The target is an FkbM family methyltransferase from Bacteroidota: MKQVIKKDSNCIDVGAHKGEILSQIIRLAPEGTHFAFEPIPALFENLKNNFPQVTLYPYALCNSKGESYFQWVKNAPAYSGLKKRTYAVQMPEIDQIRVETERLDQVIPENTRIDFIKIDVEGAEFEVLKGAERILRDNSPIIIFECGLGASEFYMTDPNEVFTFFQNLNLNIYTLEGFIKKQLPLSKELFLNMYQQNSEYYFVVSP

The starting binder is an antibody Fv: VH: QVQLVESGGGLVKPGGSLRLSCAASGFDFSSYFMTWIRQAPGQGLEWVSYITSRRNRAYYADSVKGRFTISRDNAKNSLFLQMNSLRVEDTAVYYCARNKNYSAMDVWGQGTTVTVSS VL: DIQMTQSPSSLSASVGDRVTITCRASQSIYQYVNWYQQKPGKAPKLLIYAASKLQSGVPSRFSGSGSGTDFTLTISSLQPEDFATYYCQQSTGNSKLTFGQGTRLEIK

Predicted structure:
């Protein structure tokens, strides 16, 4: 983050959770305008109190506007998401809460520069990205997204489609280490292999 | 000192063409989205076009799409509006503006007047 | 397209009055309303952005509020220099930039 975030960078944190990334964003870009999204009510209220300078929304971002049910895993909130897990589990402390879904392109005002995006939504990353096509096309931001271990298959994410999506926007995919060391972007074959093997935790997208 | 100065307005006949310029100074022009706004005599404000900073993506109001072209030259700190196939209803003062966050226009030029009349 | 409807279209008031101008959007625009003041023969001047944030150099008697579809610009104690036309403006991610039709504030 230090290598790409300037003091006036405008940043988006999707899945802000407890605000760890937000606090670093504010430290690195105190002059920037920042947006954050967290659908879990307790976390959202805590973020509002701790980050009054950030534009915060309780939306679950995806590729459509509407209402949906969010699976709140009370004993492990970091695993909460839009997709319901299989019906075989009766012991977990799971509540359904009603949330608004939104597209990032709808919520971020047009004519606003975006420099950096962090996405960590437990496997729904591609749905968020599909809802952000305008922002990516207009701004070519640096994007960090997490590969959710065991979560992406519930969203039927095809890594071929992920790679093609960025390729069509003239954006490159890197490993986190490769980006920091200024190595070449991943080929399609290497990205597919890493994605399927779950060998990388973070991917970086850059022009 | 942050400043925007429009030029290139004038009298033109319907069907004619005109090119507006906006000279920017006192800020990092290449980092900002830029916008054209117009105001017909006695009327309110109307958005015409904006252009992004890094990818030079251009967006237009429906009333001017296909006739107007926004462009920028970041090396010369200049914004342009090429206006073709002008109509009487394009008569207005044309402002250039710098876009702040939240799509707010925090710096405006003084405007340049375009009159389309036979 | 998102329509922005200002009320009233004109208003007469005295120095010292509290003035409220409203702006209604045809659909939710979150908090993305900006307010401008324009005096005759001059370019518009930004007053309030993102519904409630005061632009640098703007007197604290100006304030903004609202979210969703209904927004308000308030002048707490009207001054002689505040007689002007006021515009609201929106930009959301799926619509063109649009302005309200304006509110002319005149001396009574």
């Amino acid at each position: 983050m230090k290598q790409v975030i300037k003091k006036d960078s405008n940043c988006i944190d999707v899945g802000a959770h407890k605000g760890e990334i937000l606090s670093q964003i504010i430290r690195l870009a105190p002059e920037g305008t920042h947006f954050a999204f967290e659908p879990i009510p307790a976390l959202f209220e805590n973020l509002k109190n701790n980050f009054p300078q950030v534009t915060l929304y309780p939306y679950a971002l995806c590729n459509s506007k509407g209402e949906s049910y969010f699976q709140w895993v009370k004993n492990a909130p970091a695993y909460s998401g839009l997709k319901k897990r299989t019906y075989a589990v009766q012991m977990p402390e799971i509540d359904q809460i009603r949330v608004e879904t939104e597209r990032l392109d709808q919520v971020i005002p047009e004519n606003t520069r975006i420099d950096f995006i962090k996405i960590d939504v437990e496997g729904a990353e591609f749905e968020v990205l599909k809802g952000a096509e305008r922002i990516l096309r207009d701004n070519s931001p640096i994007i960090i997204f997490e590969c959710g271990l065991g979560a992406s298959e519930f969203y039927m994410t095809d890594p071929n489609e992920v790679f093609t999506f960025f390729q069509n926007l003239n954006l490159n995919i890197y490993t986190l280490e490769g980006f920091i060391k200024k190595q070449l972007p991943l080929s399609k074959e290497l990205f597919l292999n890493m994605y399927q093997q779950n060998s990388e935790y973070y991917f970086v997208v850059s022009p | 000192q942050v400043q925007l100065v429009e030029s290139g307005g004038g009298l033109v006949k319907p069907g004619g063409s005109l090119r507006l310029s906006c000279a920017a100074s006192g800020f990092d022009f290449s980092s900002y989205f830029m916008t054209w706004i117009r105001q017909a005599p006695g009327q309110g404000l109307e958005w015409v076009s904006y252009i992004t900073s890094r990818r030079n993506r251009a967006y237009y109001a429906d009333s001017v799409k296909g006739r107007f072209t926004i462009s920028r030259d970041n090396a010369k700190n200049s914004l342009f509006l090429q206006m073709n196939s002008l109509r009487v209803e394009d008569t207005a003062v044309y402002y250039c503006a710098r876009n702040k966050n939240y799509s707010a226009m925090d710096v405006w030029g003084q405007g340049t007047t375009v009159t389309v009349s036979s | 397209d998102i329509q922005m409807t200002q009320s009233p279209s004109s208003l007469s008031a005295s120095v010292g009055d509290r003035v409220t101008i409203t702006c209604r959007a045809s659909q939710s625009i979150y908090q993305y309303v900006n307010w401008y003041q324009q005096k005759p023969g001059k370019a518009p001047k930004l007053l309030i952005y993102a519904a409630s944030k005061l632009q640098s150099g703007v007197p604290s008697r100006f304030s903004g509020s609202g979210s969703g579809t209904d927004f308000t610009l308030t002048i707490s104690s009207l001054q002689p220099e505040d007689f002007a036309t006021y515009y609201c403006q929106q930009s959301t991610g799926n619509s063109k930039l649009t302005f309200g039709q304006g509110t002319r504030l005149e001396i009574k």

The site centers on the target's Gln106 to Asp115 stretch, flanked by strand residues Thr33, Phe35, Thr55 and Tyr57 and by a helical patch around Arg137 and Asp138. Binder residues are marked HC (heavy chain) or LC (light chain), and unmarked residues belong to the target. Numbering runs sequentially along each chain rather than following an antibody scheme. All structures here are modeled, so every effect on binding is a prediction, not a measurement. Each round is compared with the incumbent, the best design so far.

Round 1 changes HC phenylalanine 33 to tyrosine and LC asparagine 94 to glycine. The phenylalanine rests against Asn111, Thr112 and Arg113, while the asparagine hydrogen-bonds to Gln106. The pair is predicted to stabilize the complex and becomes the incumbent. HC Tyr33 keeps the packing and adds a hydrogen bond to Asn139, and the LC Gly94 backbone bonds to Glu110. Either swap could be responsible.

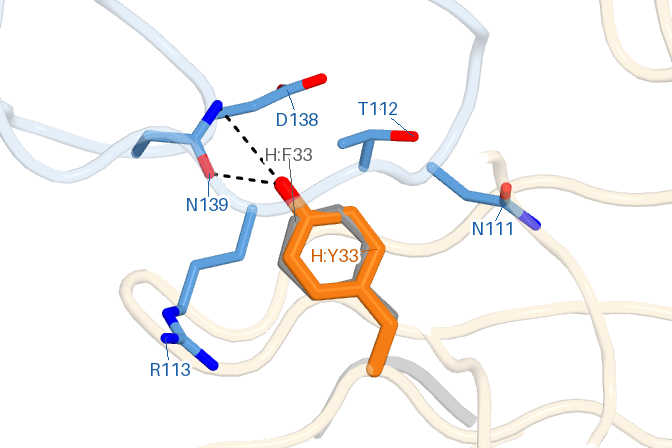
HC phenylalanine 33 (gray) to tyrosine (orange), with target residues Asn111, Thr112, Arg113 and Asn139 in blue. Each close-up shows one of several predicted models, with close polar atoms joined by dashes; the discussion ignores those that don't recur across predictions.

Round 2 takes HC tyrosine 59 to threonine and LC tyrosine 30 to proline. The first packs against and hydrogen-bonds to Asp138. The second lies across Tyr57, Tyr59, Gln106 and Val107 and bonds to Glu102. The result is a large predicted loss, with no reliable binding pose. Removing two rings probably costs too much contact, though their shares cannot be separated here.

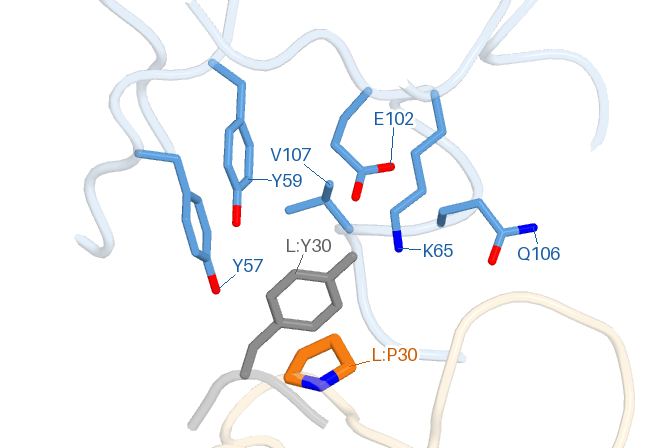
LC tyrosine 30 to proline, beside Tyr57, Tyr59, Glu102, Gln106 and Val107.

Round 3 swaps HC arginine 57 to leucine. The arginine touches Arg137 and Asp138, forming a salt bridge with the aspartate but sitting near a like charge. Predicted binding is essentially unchanged, and the incumbent stays. Leucine touches both residues too, so perhaps the lost attraction and the relieved repulsion cancel.

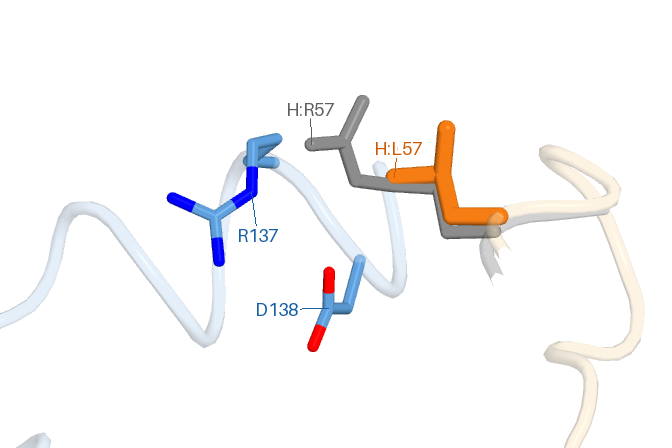
HC arginine 57 to leucine, next to Arg137 and Asp138.

Round 4 changes LC tyrosine 30 to serine, at the ring that spans Tyr57, Tyr59, Gln106 and Val107. This is predicted to destabilize the complex severely, and no dependable pose emerges. Serine retains a hydroxyl but is presumably too short to cover this largely hydrophobic patch or reach Glu102.

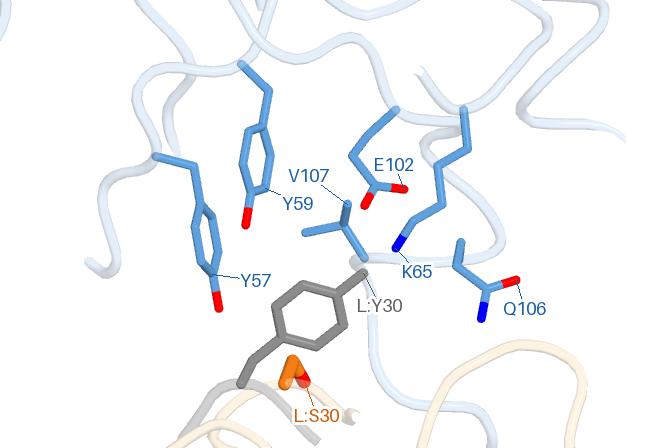
LC tyrosine 30 to serine, facing Tyr57, Tyr59, Glu102, Gln106 and Val107.

In round 5, the swap is LC glycine 93 to proline, where the glycine only grazes Asp105, Gln106, Ile108 to Glu110, and Arg134. A large predicted loss follows, again without a trustworthy pose. Such light contacts do not explain it, but proline adds bulk, removes the amide hydrogen and may distort CDR-L3.

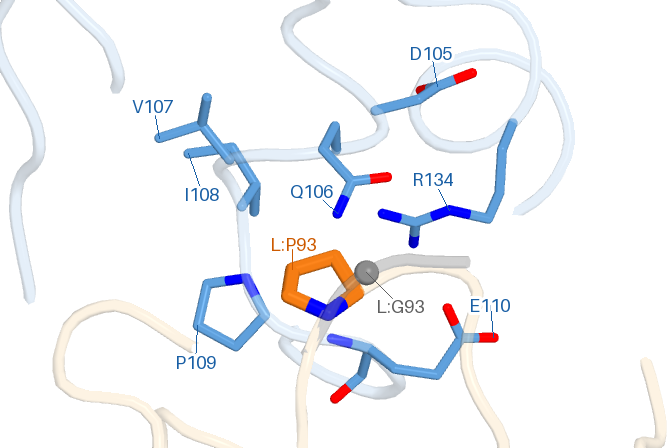
LC glycine 93 to proline, laid onto the earlier design's pose near Gln106, Pro109, Glu110 and Arg134.

Round 6 takes HC arginine 57 to tyrosine, at the contact with Arg137 and Asp138. The prediction scarcely moves, so arginine remains. The ring leans on Arg137 without the salt bridge to Asp138, which suggests, as leucine did, that the charge brings little net benefit.

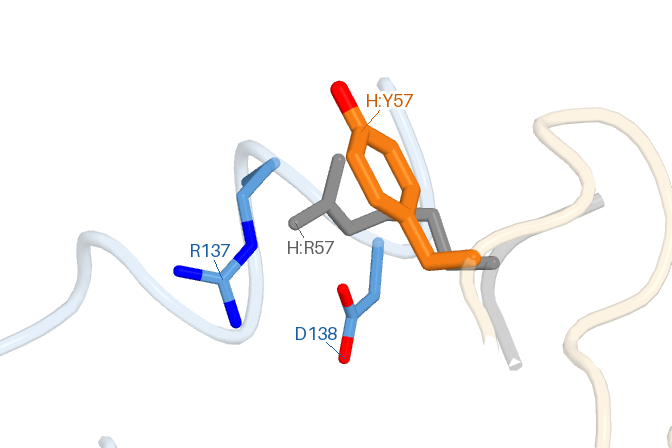
HC arginine 57 to tyrosine, alongside Arg137 and Asp138.

Round 7 changes HC asparagine 99 to histidine. In the incumbent, this asparagine just brushes Asn111. The swap is predicted to destabilize the complex sharply, leaving the pose uncertain. The contacts offer no clear reason, though a ring may not fit at the base of CDR-H3.

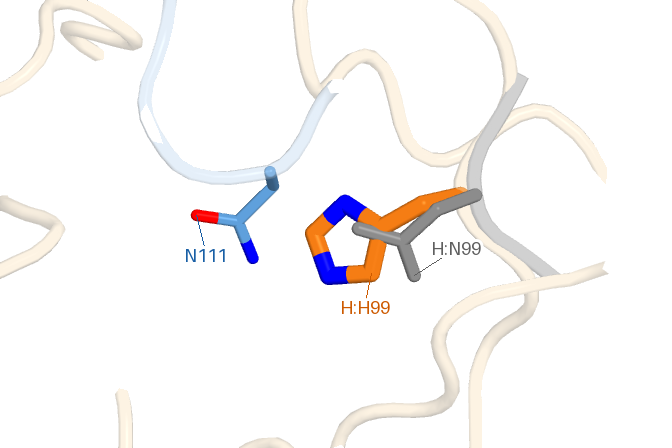
HC asparagine 99 to histidine, near Asn111.

Round 8 pairs HC serine 103 to alanine with LC tyrosine 30 to phenylalanine. The serine hydrogen-bonds to Asn111, Thr112 and the Glu110 backbone, and the tyrosine adds a Glu102 bond to its ring packing. Together they are predicted to be neutral, and neither is kept. HC Ala103 simply rests on Asn111, while LC Phe30 preserves the packing without the bond. Both hydroxyls look dispensable, unless opposing effects cancel.

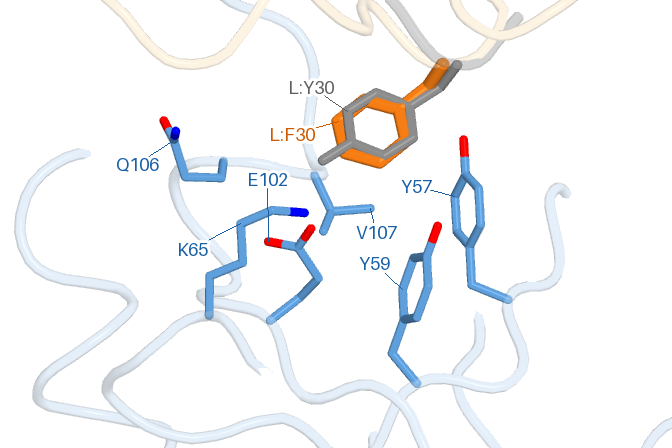
LC tyrosine 30 to phenylalanine, against Tyr57, Tyr59, Glu102, Gln106 and Val107.

Round 9 swaps HC serine 103 to glycine, removing the side chain that bonds to the Glu110 to Thr112 segment. This brings a large predicted gain and a new incumbent. The backbone bond to Thr112 survives, HC Tyr102 makes one as well, and LC Leu97 now meets Asn111. Glycine probably lets the loop settle closer, which seems worth more than serine's hydrogen bonds.

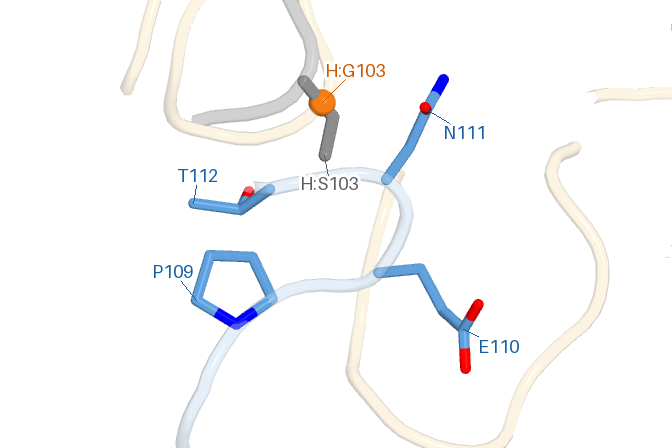
HC serine 103 to glycine, by Pro109, Glu110, Asn111 and Thr112.

Round 10 takes LC glycine 93 to serine, where the glycine now shares a main-chain hydrogen bond with Gln106. The swap is predicted to destabilize the complex. Serine touches Gln106 but loses that bond, and HC Thr35 lets go of Asn111. Taken with proline, this suggests that the turn needs glycine's small size or backbone freedom.

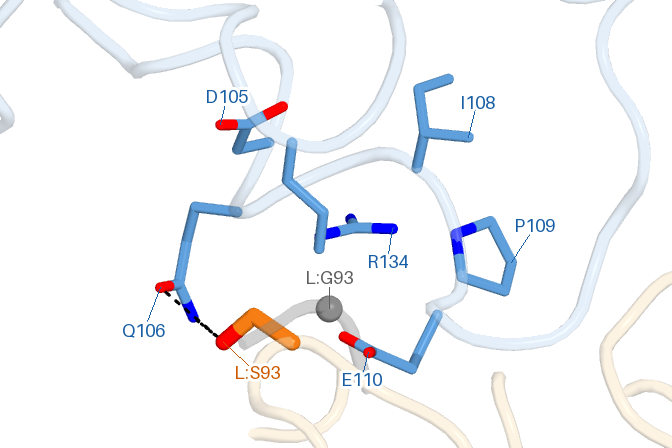
LC glycine 93 to serine, near Gln106, Pro109, Glu110 and Arg134.

Round 11 changes HC tyrosine 59 to phenylalanine, where the tyrosine both packs against Asp138 and hydrogen-bonds to it. The predicted loss is large. Phenylalanine hardly reaches Asp138, and the bond between LC Gly93 and Gln106 also disappears. The hydroxyl likely anchors this edge, since a carboxylate has little use for a bare ring.

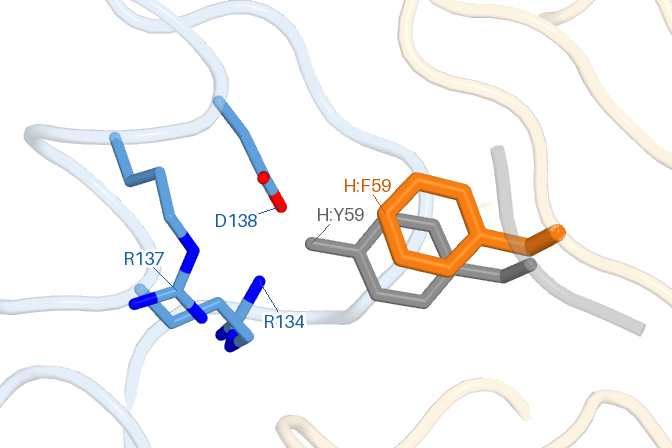
HC tyrosine 59 to phenylalanine, with Arg134, Arg137 and Asp138.

In round 12, the swap is HC serine 53 to alanine, at a residue that only skims Arg113. Predicted stability holds level, and serine stays. Alanine makes no lasting contact, consistent with a peripheral position.

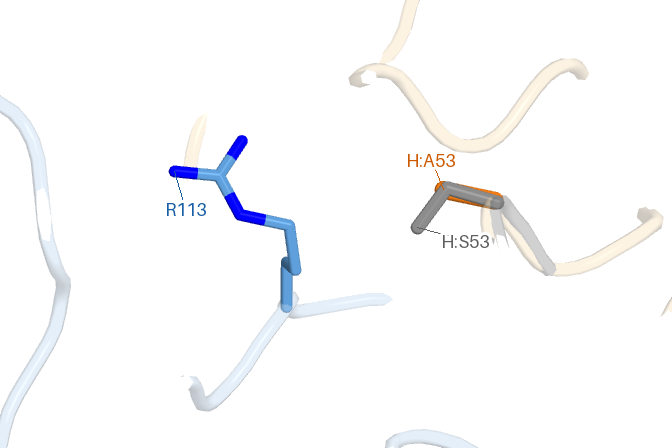
HC serine 53 to alanine, near Arg113.

Round 13 swaps HC glycine 103 to threonine, where the glycine backbone bonds to Thr112. This is predicted to destabilize the complex heavily. Threonine presses against Pro109, Glu110 and Asn111, while HC Tyr102 loses its bond to Thr112, and HC Thr35 and LC Leu97 lose Asn111. The branched side chain appears to wedge open a space that is snug even for serine or alanine.

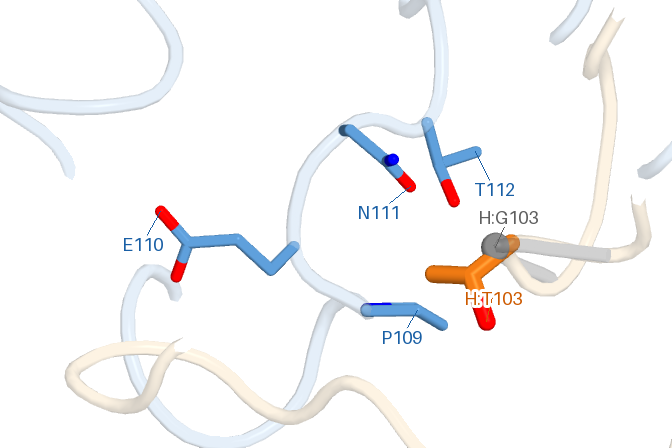
HC glycine 103 to threonine, against Pro109, Glu110, Asn111 and Thr112.

Round 14 takes HC serine 31 to threonine, at a residue whose backbone bonds to Arg113. There is no appreciable predicted change, and the incumbent stands. The bond persists, presumably because it does not involve the binder's side chain.

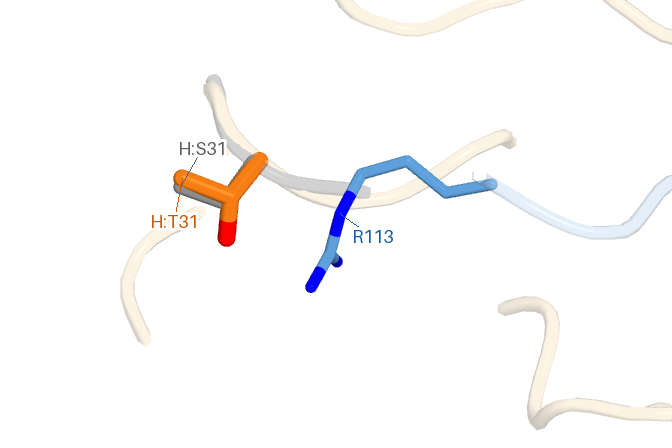
HC serine 31 to threonine, beside Arg113.

Round 15 changes LC serine 91 to asparagine, where the serine shares a main-chain bond with Glu110. The swap is predicted to stabilize the complex and joins the incumbent. Asparagine keeps that bond and reaches Asn111, which also gains the HC Gly103 backbone as a partner while losing HC Thr35 and HC Asn99. The longer amide seems to support a more favorable network around Asn111.

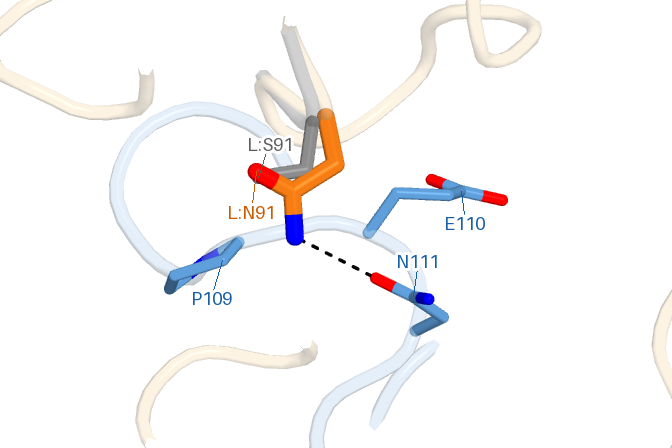
LC serine 91 to asparagine, with Pro109, Glu110 and Asn111.

Round 16 combines HC tyrosine 33 to isoleucine with HC tyrosine 50 to serine. The first covers Asn111 to Arg113 and bonds to Asn139, while the second covers Glu110 and Asn111 and bonds to Glu110. The prediction is about even, so both tyrosines remain. HC Ile33 still packs against Asn111 and Thr112, and HC Ser50 bonds to Asn111, but the other contacts at these positions go. The contacts do not explain why this costs so little.

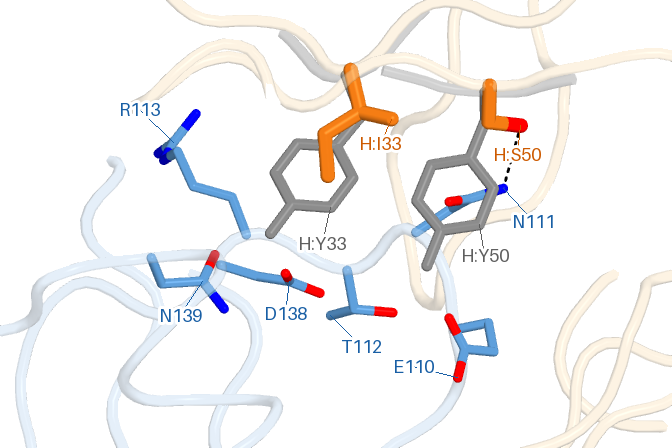
HC tyrosine 33 to isoleucine and HC tyrosine 50 to serine, around Glu110 to Arg113 and Asn139.

The best design is the round 15 incumbent, carrying HC Tyr33, HC Gly103, LC Asn91 and LC Gly94. It has a confidently modeled interface and shows a large predicted gain over the start.

Its sequence is: VH: QVQLVESGGGLVKPGGSLRLSCAASGFDFSSYYMTWIRQAPGQGLEWVSYITSRRNRAYYADSVKGRFTISRDNAKNSLFLQMNSLRVEDTAVYYCARNKNYGAMDVWGQGTTVTVSS VL: DIQMTQSPSSLSASVGDRVTITCRASQSIYQYVNWYQQKPGKAPKLLIYAASKLQSGVPSRFSGSGSGTDFTLTISSLQPEDFATYYCQQNTGGSKLTFGQGTRLEIK

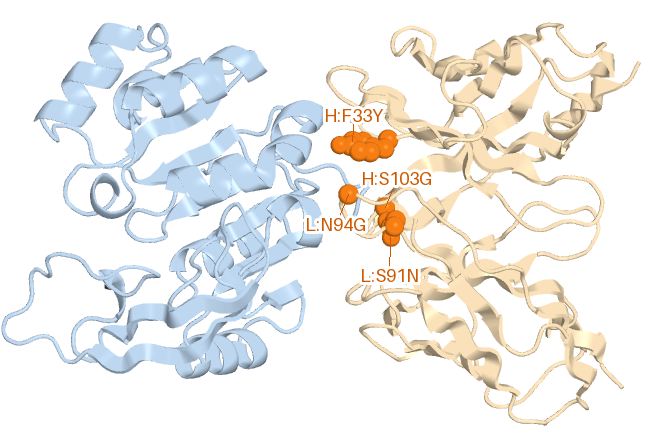
The final complex, with the target pale blue, the binder pale orange and side chains that differ from the start as orange spheres.

The predictions favor a binder that fits closely against the target's Gln106 to Thr112 stretch, with glycine at HC 103 and LC 93 and asparagine at LC 91 to engage Asn111. On the flanks, they favor an aromatic ring at LC 30 over Tyr59 and Val107, and tyrosine at HC 59 with its hydroxyl on Asp138. HC Tyr33 and LC Gly94 are supported only as a pair. HC 31, 53 and 57 tolerate the swaps tried, as do HC 33 and 50 when changed together. The models argue against branching at HC 103, a side chain at LC 93, histidine at HC 99, and losing either the LC 30 ring or the HC 59 hydroxyl.